Reshaping a nanobody against the DNA repair protein RadC

Our target is RadC from Gammaproteobacteria, possibly a single domain of it: MKLLSELSEQELIEEAKNILYKRMLNEGKELDSPKAVRDYLHLALGEEEREVFAVIFLNNRHQVIEFEKMFFGTIDSSAVYPREIAKAALKHNSAALIIAHNHPSGDMTPSNADKQITTRIVDAMGLLDIRVLDHFIVGNDSPYSFAEHGLL

Our starting binder is this nanobody: QVQLVESGGGLVQAGASLRLSCAASGSFDINRIQSMGWYRQAPGKQRELVAAIYAFTGGTNYADSVKGRFTISRDRAKNMVYLQMNSLKPEDTAVYYCNFKFQGRGGLYDSWGQGTQVTVSS

A model of the two together, with the target as the first chain:
């Protein structure tokens, strides 16, 4: 392992992402820290120069299985496909999801498109008995939670 | 099916306090609870959100008209939801409904209590 003084800025960011991911994994235990999720998503999506839609997959006991960046580009054009989320969830044997995307502008205000795709995903996952726990928007500050604002 | 039973309503004078309780009983999957909360409906008005707790984050949301006066809380072990109502005003007069939101097949659905009357006289 290199000394901290020997790491590039990008290498430091990647190490920080790894540390935050391990915190979110919670040693394989139930995910019980919304702060851990917010911290990871903020760093993992915060430097993306384009919109990125990502999913945290969880099992029925709310243990984190996997994190995937799934769609890239403007989501206000409906470029997010619930069918692909369902395929990945079934591949992972997932019972619950946390969905997230960034706004490169830094403004975390949900668009109408963001609200519409969230409803579509919740409805689609519900038919498969997969829960959507929250939708986070990543921007310049602590990630915005749809659930806390009554949108989910 | 879940059954929600409210208690704690009544007639009080302006400035008084009340504490509403909601007990959830019956058959339901606790992992499917999305949120728990209180709504109210005054005569001639639509039902409006008063306060909610979101199951995953534990975050709370309050109507602007009650911020700083009302506090929602829960007892996760007992499936209880509480609304502490302080500094009550005549405009708080309404029927208060306990609400649990669940994720089920085909999306979100609400379960409602029967409601408890709160009347605040001047």
């Amino acid at each position: 392992m290199k000394l901290l003084s020997e790491l590039s800025e990008q290498e430091l960011i990647e190490e920080a992402k790894n540390i935050l991911y391990k915190r979110m994994l919670n040693e394989g235990k139930e995910l019980d820290s919304p702060k851990a999720v917010r911290d990871y998503l903020h760093l993992a999506l915060g430097e993306e120069e384009r919109e990125v839609f990502a999913v945290i997959f969880l099992n029925n006991r709310h243990q984190v299985i996997e994190f995937e960046k799934m769609f890239f580009g403007t989501i206000d054009s409906s470029a997010v496909y619930p069918r692909e989320i369902a395929k990945a969830a079934l591949k992972h044997n997932s019972a619950a999801l946390i969905i997230a995307h960034n706004h490169p502008s830094g403004d975390m205000t949900p668009s109408n498109a963001d609200k519409q795709i969230t409803t579509r995903i919740v409805d689609a996952m519900g038919l498969l008995d997969i829960r959507v726990l929250d939708h986070f928007i990543v921007g310049n500050d602590s990630p915005y939670s749809f659930a806390e604002h009554g949108l989910l | 099916q879940v059954q929600l039973v409210e208690s704690g309503g009544g007639l009080v004078q302006a400035g008084a306090s009340l504490r509403l309780s909601c007990a959830a009983s019956g058959s339901f999957d606790i992992n499917r609870i999305q949120s728990m909360g209180w709504y109210r409906q005054a005569p001639g008005k639509q039902r409006e959100l008063v306060a909610a707790i979101y199951a995953f984050t534990g975050g709370t949301n309050y109507a602007d008209s009650v911020k700083g006066r009302f506090t929602i809380s829960r007892d996760r072990a007992k499936n209880m939801v509480y609304l502490q109502m302080n500094s009550l005003k005549p405009e708080d007069t309404a029927v208060y409904y306990c609400n649990f939101k669940f994720q089920g097949r085909g999306g979100l659905y609400d379960s409602w209590g029967q409601g408890t009357q709160v009347t605040v006289s001047s």

The site on RadC is mostly loops. It offers a hydrophobic patch around Leu133, a charged stretch at Asp129 and Arg131, and a tail running from Ala147 to Leu152. Residues are numbered sequentially along each chain, without an antibody scheme. Every structure and binding effect here is a computational prediction, and nothing has been measured.

In round one we change the binder's asparagine 31 to threonine and phenylalanine 56 to histidine. Asn31, in CDR1, makes a backbone hydrogen bond to RadC's Arg131, while Phe56, in CDR2, rests on the target's Leu31, Ile98, Leu133 and Phe136. The pair is predicted to impair binding, and no reliable pose emerges. Histidine may be too polar for that patch, but we cannot separate the two effects.

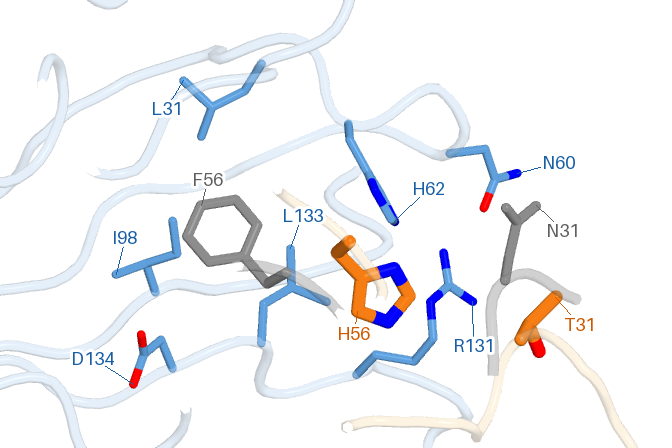
Asparagine 31 to threonine and phenylalanine 56 to histidine, with old side chains gray, new ones orange, and target residues, including Arg131 and Leu133, blue. These views use one predicted model apiece and draw its polar contacts as dashes; the discussion ignores those that don't recur across predictions.

Back on the starting design, round two takes asparagine 31 to tyrosine and glutamine 34 to aspartate. The first contacts RadC's Arg131; the second, also in CDR1, lies against RadC's Leu152 and hydrogen-bonds to its backbone. Together they are predicted to impair binding. The model cannot place the binder confidently, and either substitution could be responsible.

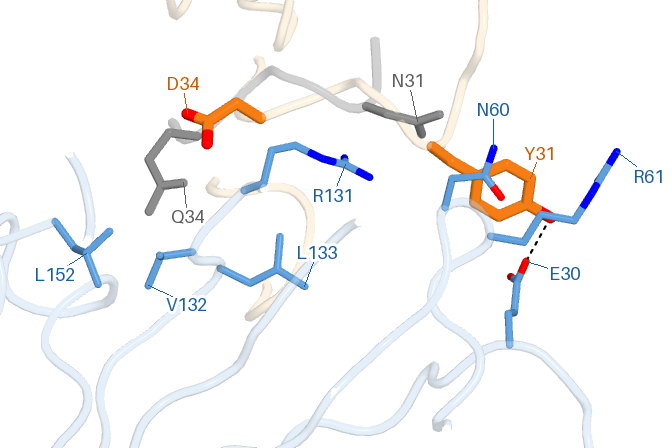
Asparagine 31 to tyrosine and glutamine 34 to aspartate, with target Arg131 and Leu152.

Round three changes only phenylalanine 56 to leucine, on the target's hydrophobic patch. This too is predicted to impair binding, leaving the pose uncertain. Since leucine is also nonpolar, the ring's size or flat shape probably matters.

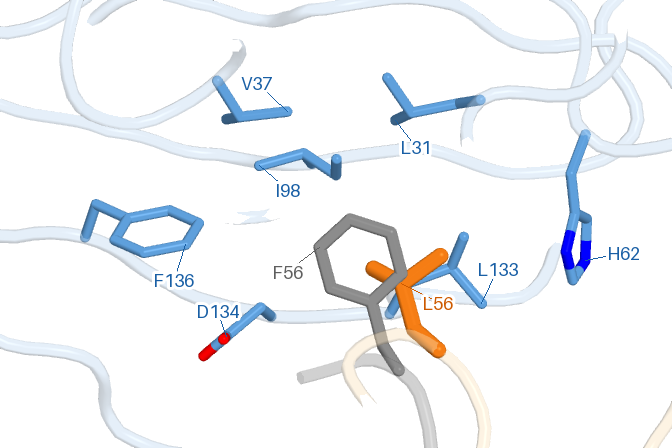
Phenylalanine 56 to leucine, with target Leu31, Ile98, Leu133 and Phe136.

For round four, we pair asparagine 31 to tryptophan, beside RadC's Arg131, with asparagine 61 to tyrosine, at a CDR2 position that just grazes RadC's Glu148 and His149. The prediction is impaired binding. With no dependable structure, we have no contacts to explain why.

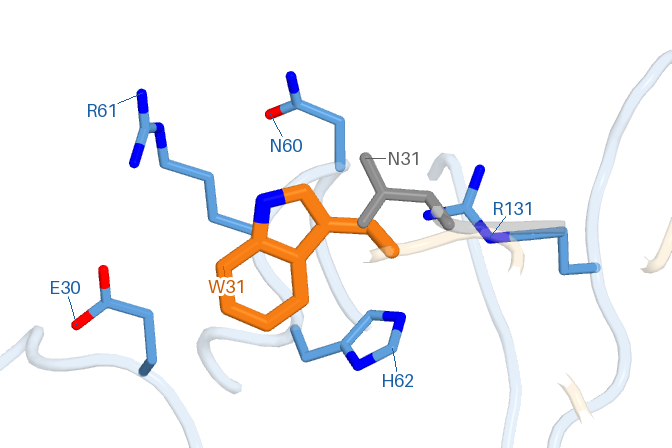
Asparagine 31 to tryptophan, with target Asn60, His62 and Arg131.

Round five takes arginine 32 to tyrosine in CDR1. The arginine forms a salt bridge with the target's Asp129, but also sits near the positive charge of the target's Arg131. The substitution is predicted to improve binding, and it becomes the running best. Tyr32 hydrogen-bonds to the backbone of Asp129 and lies against Arg131. Relieving the repulsion plausibly outweighs losing the salt bridge, so it pays to look at a charged residue's whole neighborhood.

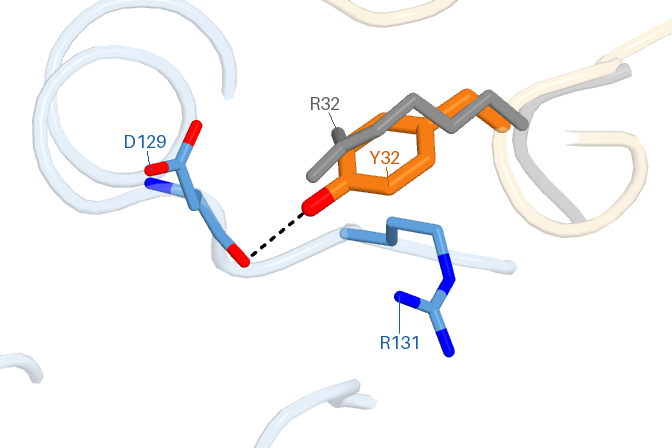
Arginine 32 to tyrosine, with target Asp129 and Arg131.

Carrying Tyr32 forward, round six changes phenylalanine 56 to valine, where the ring now touches RadC's Leu31, Ile98 and Leu133. Predicted binding is severely impaired, with no trustworthy pose. A short, branched side chain probably cannot cover the surface that the ring does.

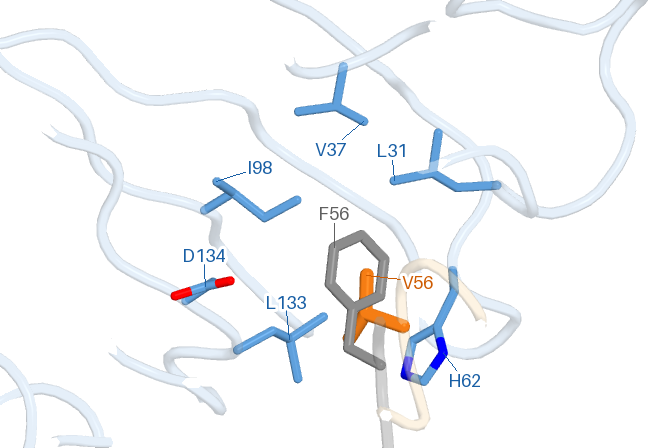
Phenylalanine 56 to valine, with target Leu31, Ile98 and Leu133.

Round seven moves to CDR3 with leucine 108 to tryptophan. The leucine sits against the target's terminal Leu152. This substitution is predicted to impair binding greatly. The binder's placement becomes uncertain, perhaps because the indole is too bulky for the space.

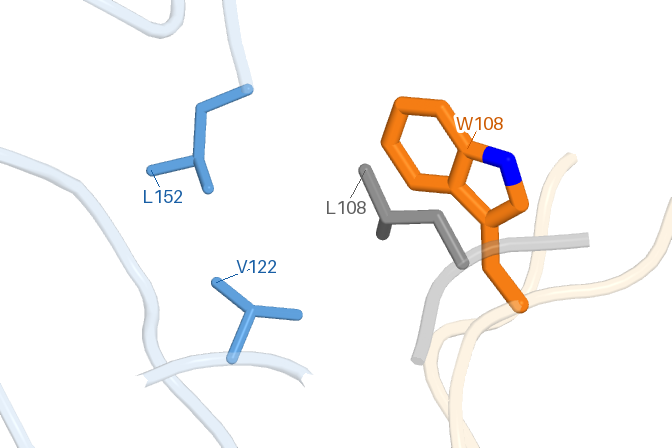
Leucine 108 to tryptophan, with target Val122 and Leu152.

In round eight we try tyrosine 54 to tryptophan, in CDR2, where the tyrosine leans on RadC's Ala147, Glu148 and Gly150. It is expected to impair binding. Trp54 keeps Ala147 and Glu148 but loses Gly150, and the binder's Tyr32 loses its hydrogen bond to RadC's Asp129. Extra bulk against the tail may disturb the fit elsewhere.

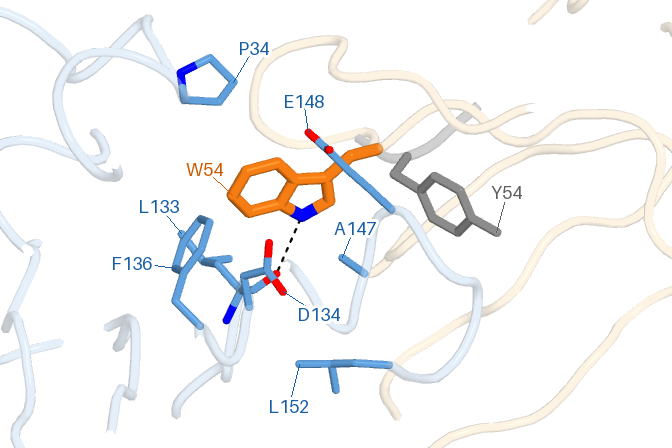
Tyrosine 54 to tryptophan, with target Ala147 and Glu148.

Round nine is glutamine 103 to serine, in CDR3. The glutamine touches the target's Val132 and hydrogen-bonds to its backbone. Compared with the running best, predicted binding is impaired. Ser103 only brushes RadC's Arg131 and Val132. Meanwhile the binder's Asn31 loses its packing against Arg131, and its Tyr32 trades the backbone bond at RadC's Asp129 for packing and a side-chain bond there. Serine seems unable to supply the glutamine's hydrogen bond.

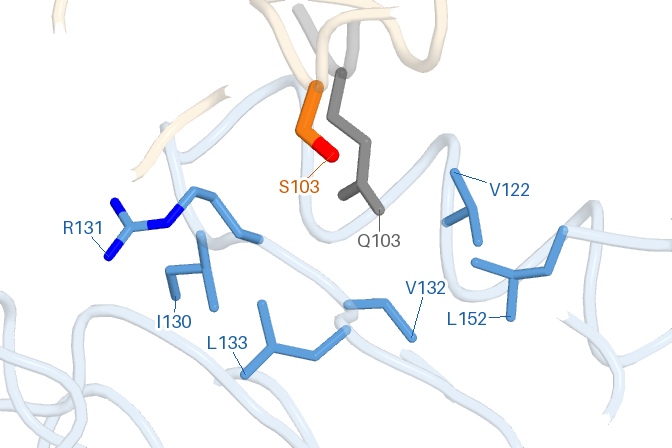
Glutamine 103 to serine, with target Arg131 and Val132.

Round ten combines phenylalanine 56 to valine, on the hydrophobic patch, with glycine 107 to proline, at a CDR3 position that skims RadC's Val122 and Asp123. The combination is predicted to impair binding sharply and gives no reliable pose. Val56 alone already has a large predicted cost, so we learn little about the proline.

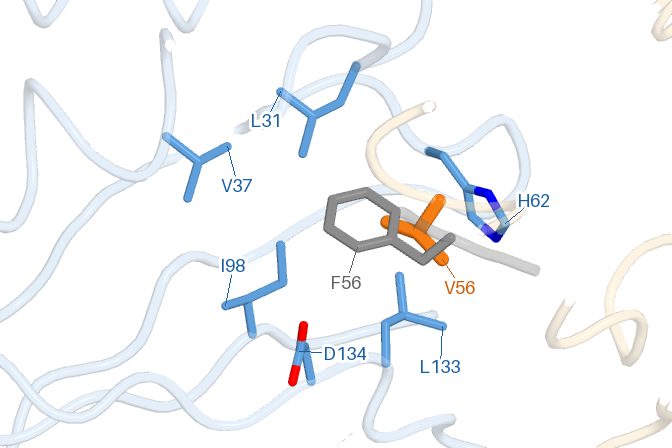
Phenylalanine 56 to valine, with target Leu31, Val37, Ile98 and Leu133.

Round eleven changes asparagine 31 to serine. In the running best, Asn31 both packs against RadC's Arg131 and makes a backbone hydrogen bond to it. The change is predicted to impair binding. Ser31 retains the bond but not the packing, suggesting that the asparagine side chain contributes something of its own.

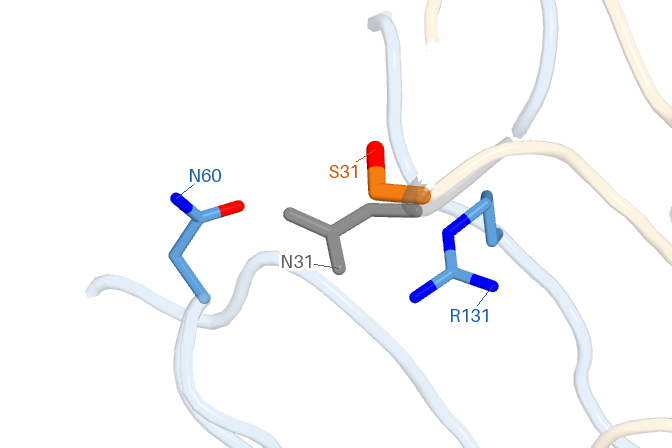
Asparagine 31 to serine, with target Asn60 and Arg131.

With round twelve, glutamine 103 to methionine, we revisit the contact with the backbone of RadC's Val132. The computation points to impaired binding and leaves the pose unresolved. Methionine has similar length but no amide, so, taken with serine, it suggests that this position needs both reach and hydrogen bonding.

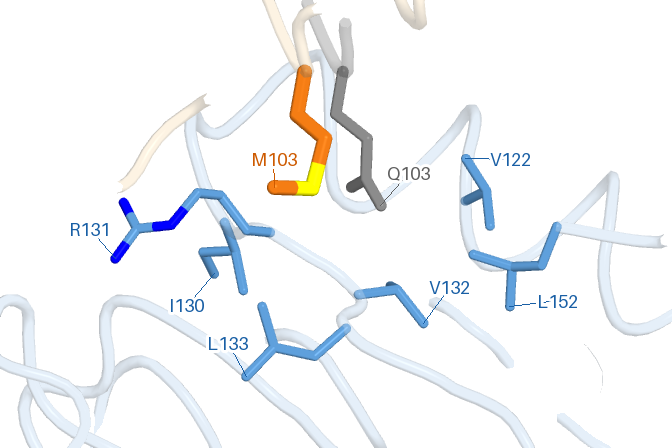
Glutamine 103 to methionine, with target Val122 and Val132.

Round thirteen takes glutamine 34 to asparagine. Here the glutamine hydrogen-bonds to the target's backbone at Leu133 and Leu152, and rests on Leu152. Shortening it is predicted to impair binding. Asn34 hardly reaches RadC's Arg131, Val132 and Leu152, and the binder's Asn31 and Thr57 lose their packing against RadC's Arg131 and Glu148, respectively. A short polar side chain apparently offers neither the hydrogen bonds nor useful nonpolar contact.

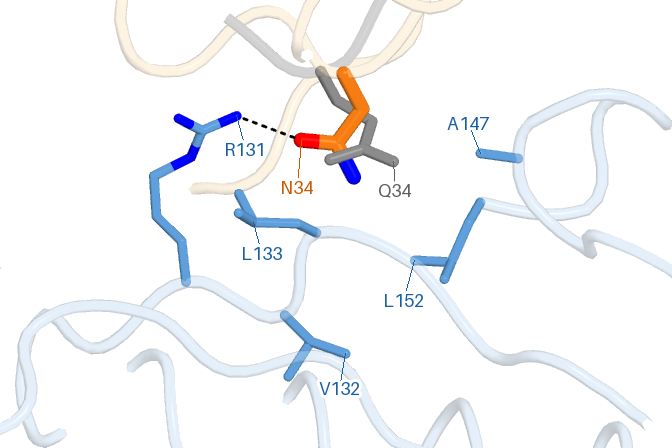
Glutamine 34 to asparagine, with target Val132, Leu133 and Leu152.

Round fourteen is tyrosine 54 to valine, replacing the ring that lies on RadC's Ala147, Glu148 and Gly150. This is predicted to improve binding greatly, and Val54 joins Tyr32 in the running best. The valine still touches Ala147 and Glu148, but the pose shifts. The binder's Gln34 now packs against RadC's Leu133, Ser35 in CDR1 hydrogen-bonds to the backbone of RadC's Leu152, and framework Leu49 meets RadC's His149. In exchange, the binder's Asn31 and Tyr32 stop packing against the target's Arg131, and Tyr32 loses its bond to the target's Asp129. The smaller side chain likely lets the nanobody settle against the tail, which fits the result with tryptophan.

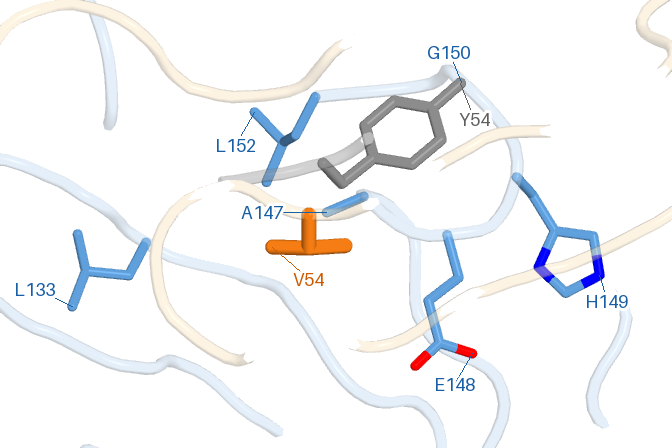
Tyrosine 54 to valine, with target Ala147, Glu148, His149 and Leu152.

Round fifteen changes isoleucine 30 to aspartate and glutamine 34 to valine, both in CDR1. Ile30 has no stable contact with the target, while Gln34 touches RadC's Leu133 and Leu152 and hydrogen-bonds to the Leu133 backbone. The pair is predicted to improve binding, and both substitutions are kept. Asp30 also makes no lasting contact, and Val34 holds both leucines without the hydrogen bond. The binder's Tyr32 regains its packing against RadC's Arg131, and Ala52 in CDR2 meets RadC's Glu148. A compact nonpolar residue may suit those leucines in the shifted pose, though neither substitution can be credited alone.

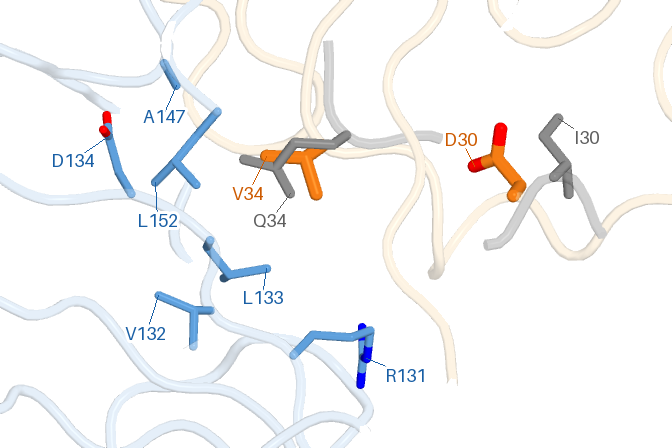
Isoleucine 30 to aspartate and glutamine 34 to valine, with target Leu133 and Leu152.

The best design overall carries Asp30, Tyr32, Val34 and Val54. Its interface is confidently modelled, and it is predicted to bind far better than the start: QVQLVESGGGLVQAGASLRLSCAASGSFDDNYIVSMGWYRQAPGKQRELVAAIVAFTGGTNYADSVKGRFTISRDRAKNMVYLQMNSLKPEDTAVYYCNFKFQGRGGLYDSWGQGTQVTVSS

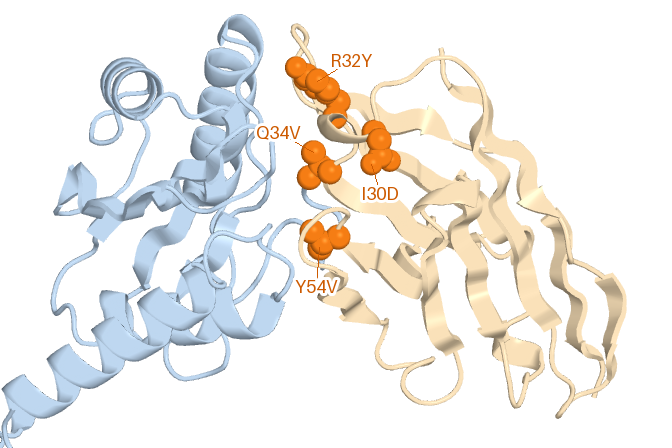
The whole final complex, target pale blue and binder pale orange, with side chains that differ from the start as orange spheres.

So what does RadC want from a binder? At its hydrophobic patch, the predictions favor phenylalanine at binder position 56. Along its tail, they favor modest nonpolar side chains: valine at 54, leucine at 108 and, tested only alongside Asp30, valine at 34. The binder's Ser35 and Asn61 add hydrogen bonds to that tail. Around the target's charged stretch, they favor asparagine at 31, neutral tyrosine at 32, and glutamine at 103 to reach the backbone of RadC's Val132, while the binder's Arg105 keeps its salt bridge to RadC's Asp129. They argue against tryptophan at 54 or 108, a smaller aliphatic residue at 56, a short polar one at 34, losing the amide at 31 or 103, and arginine at 32 beside the target's own Arg131.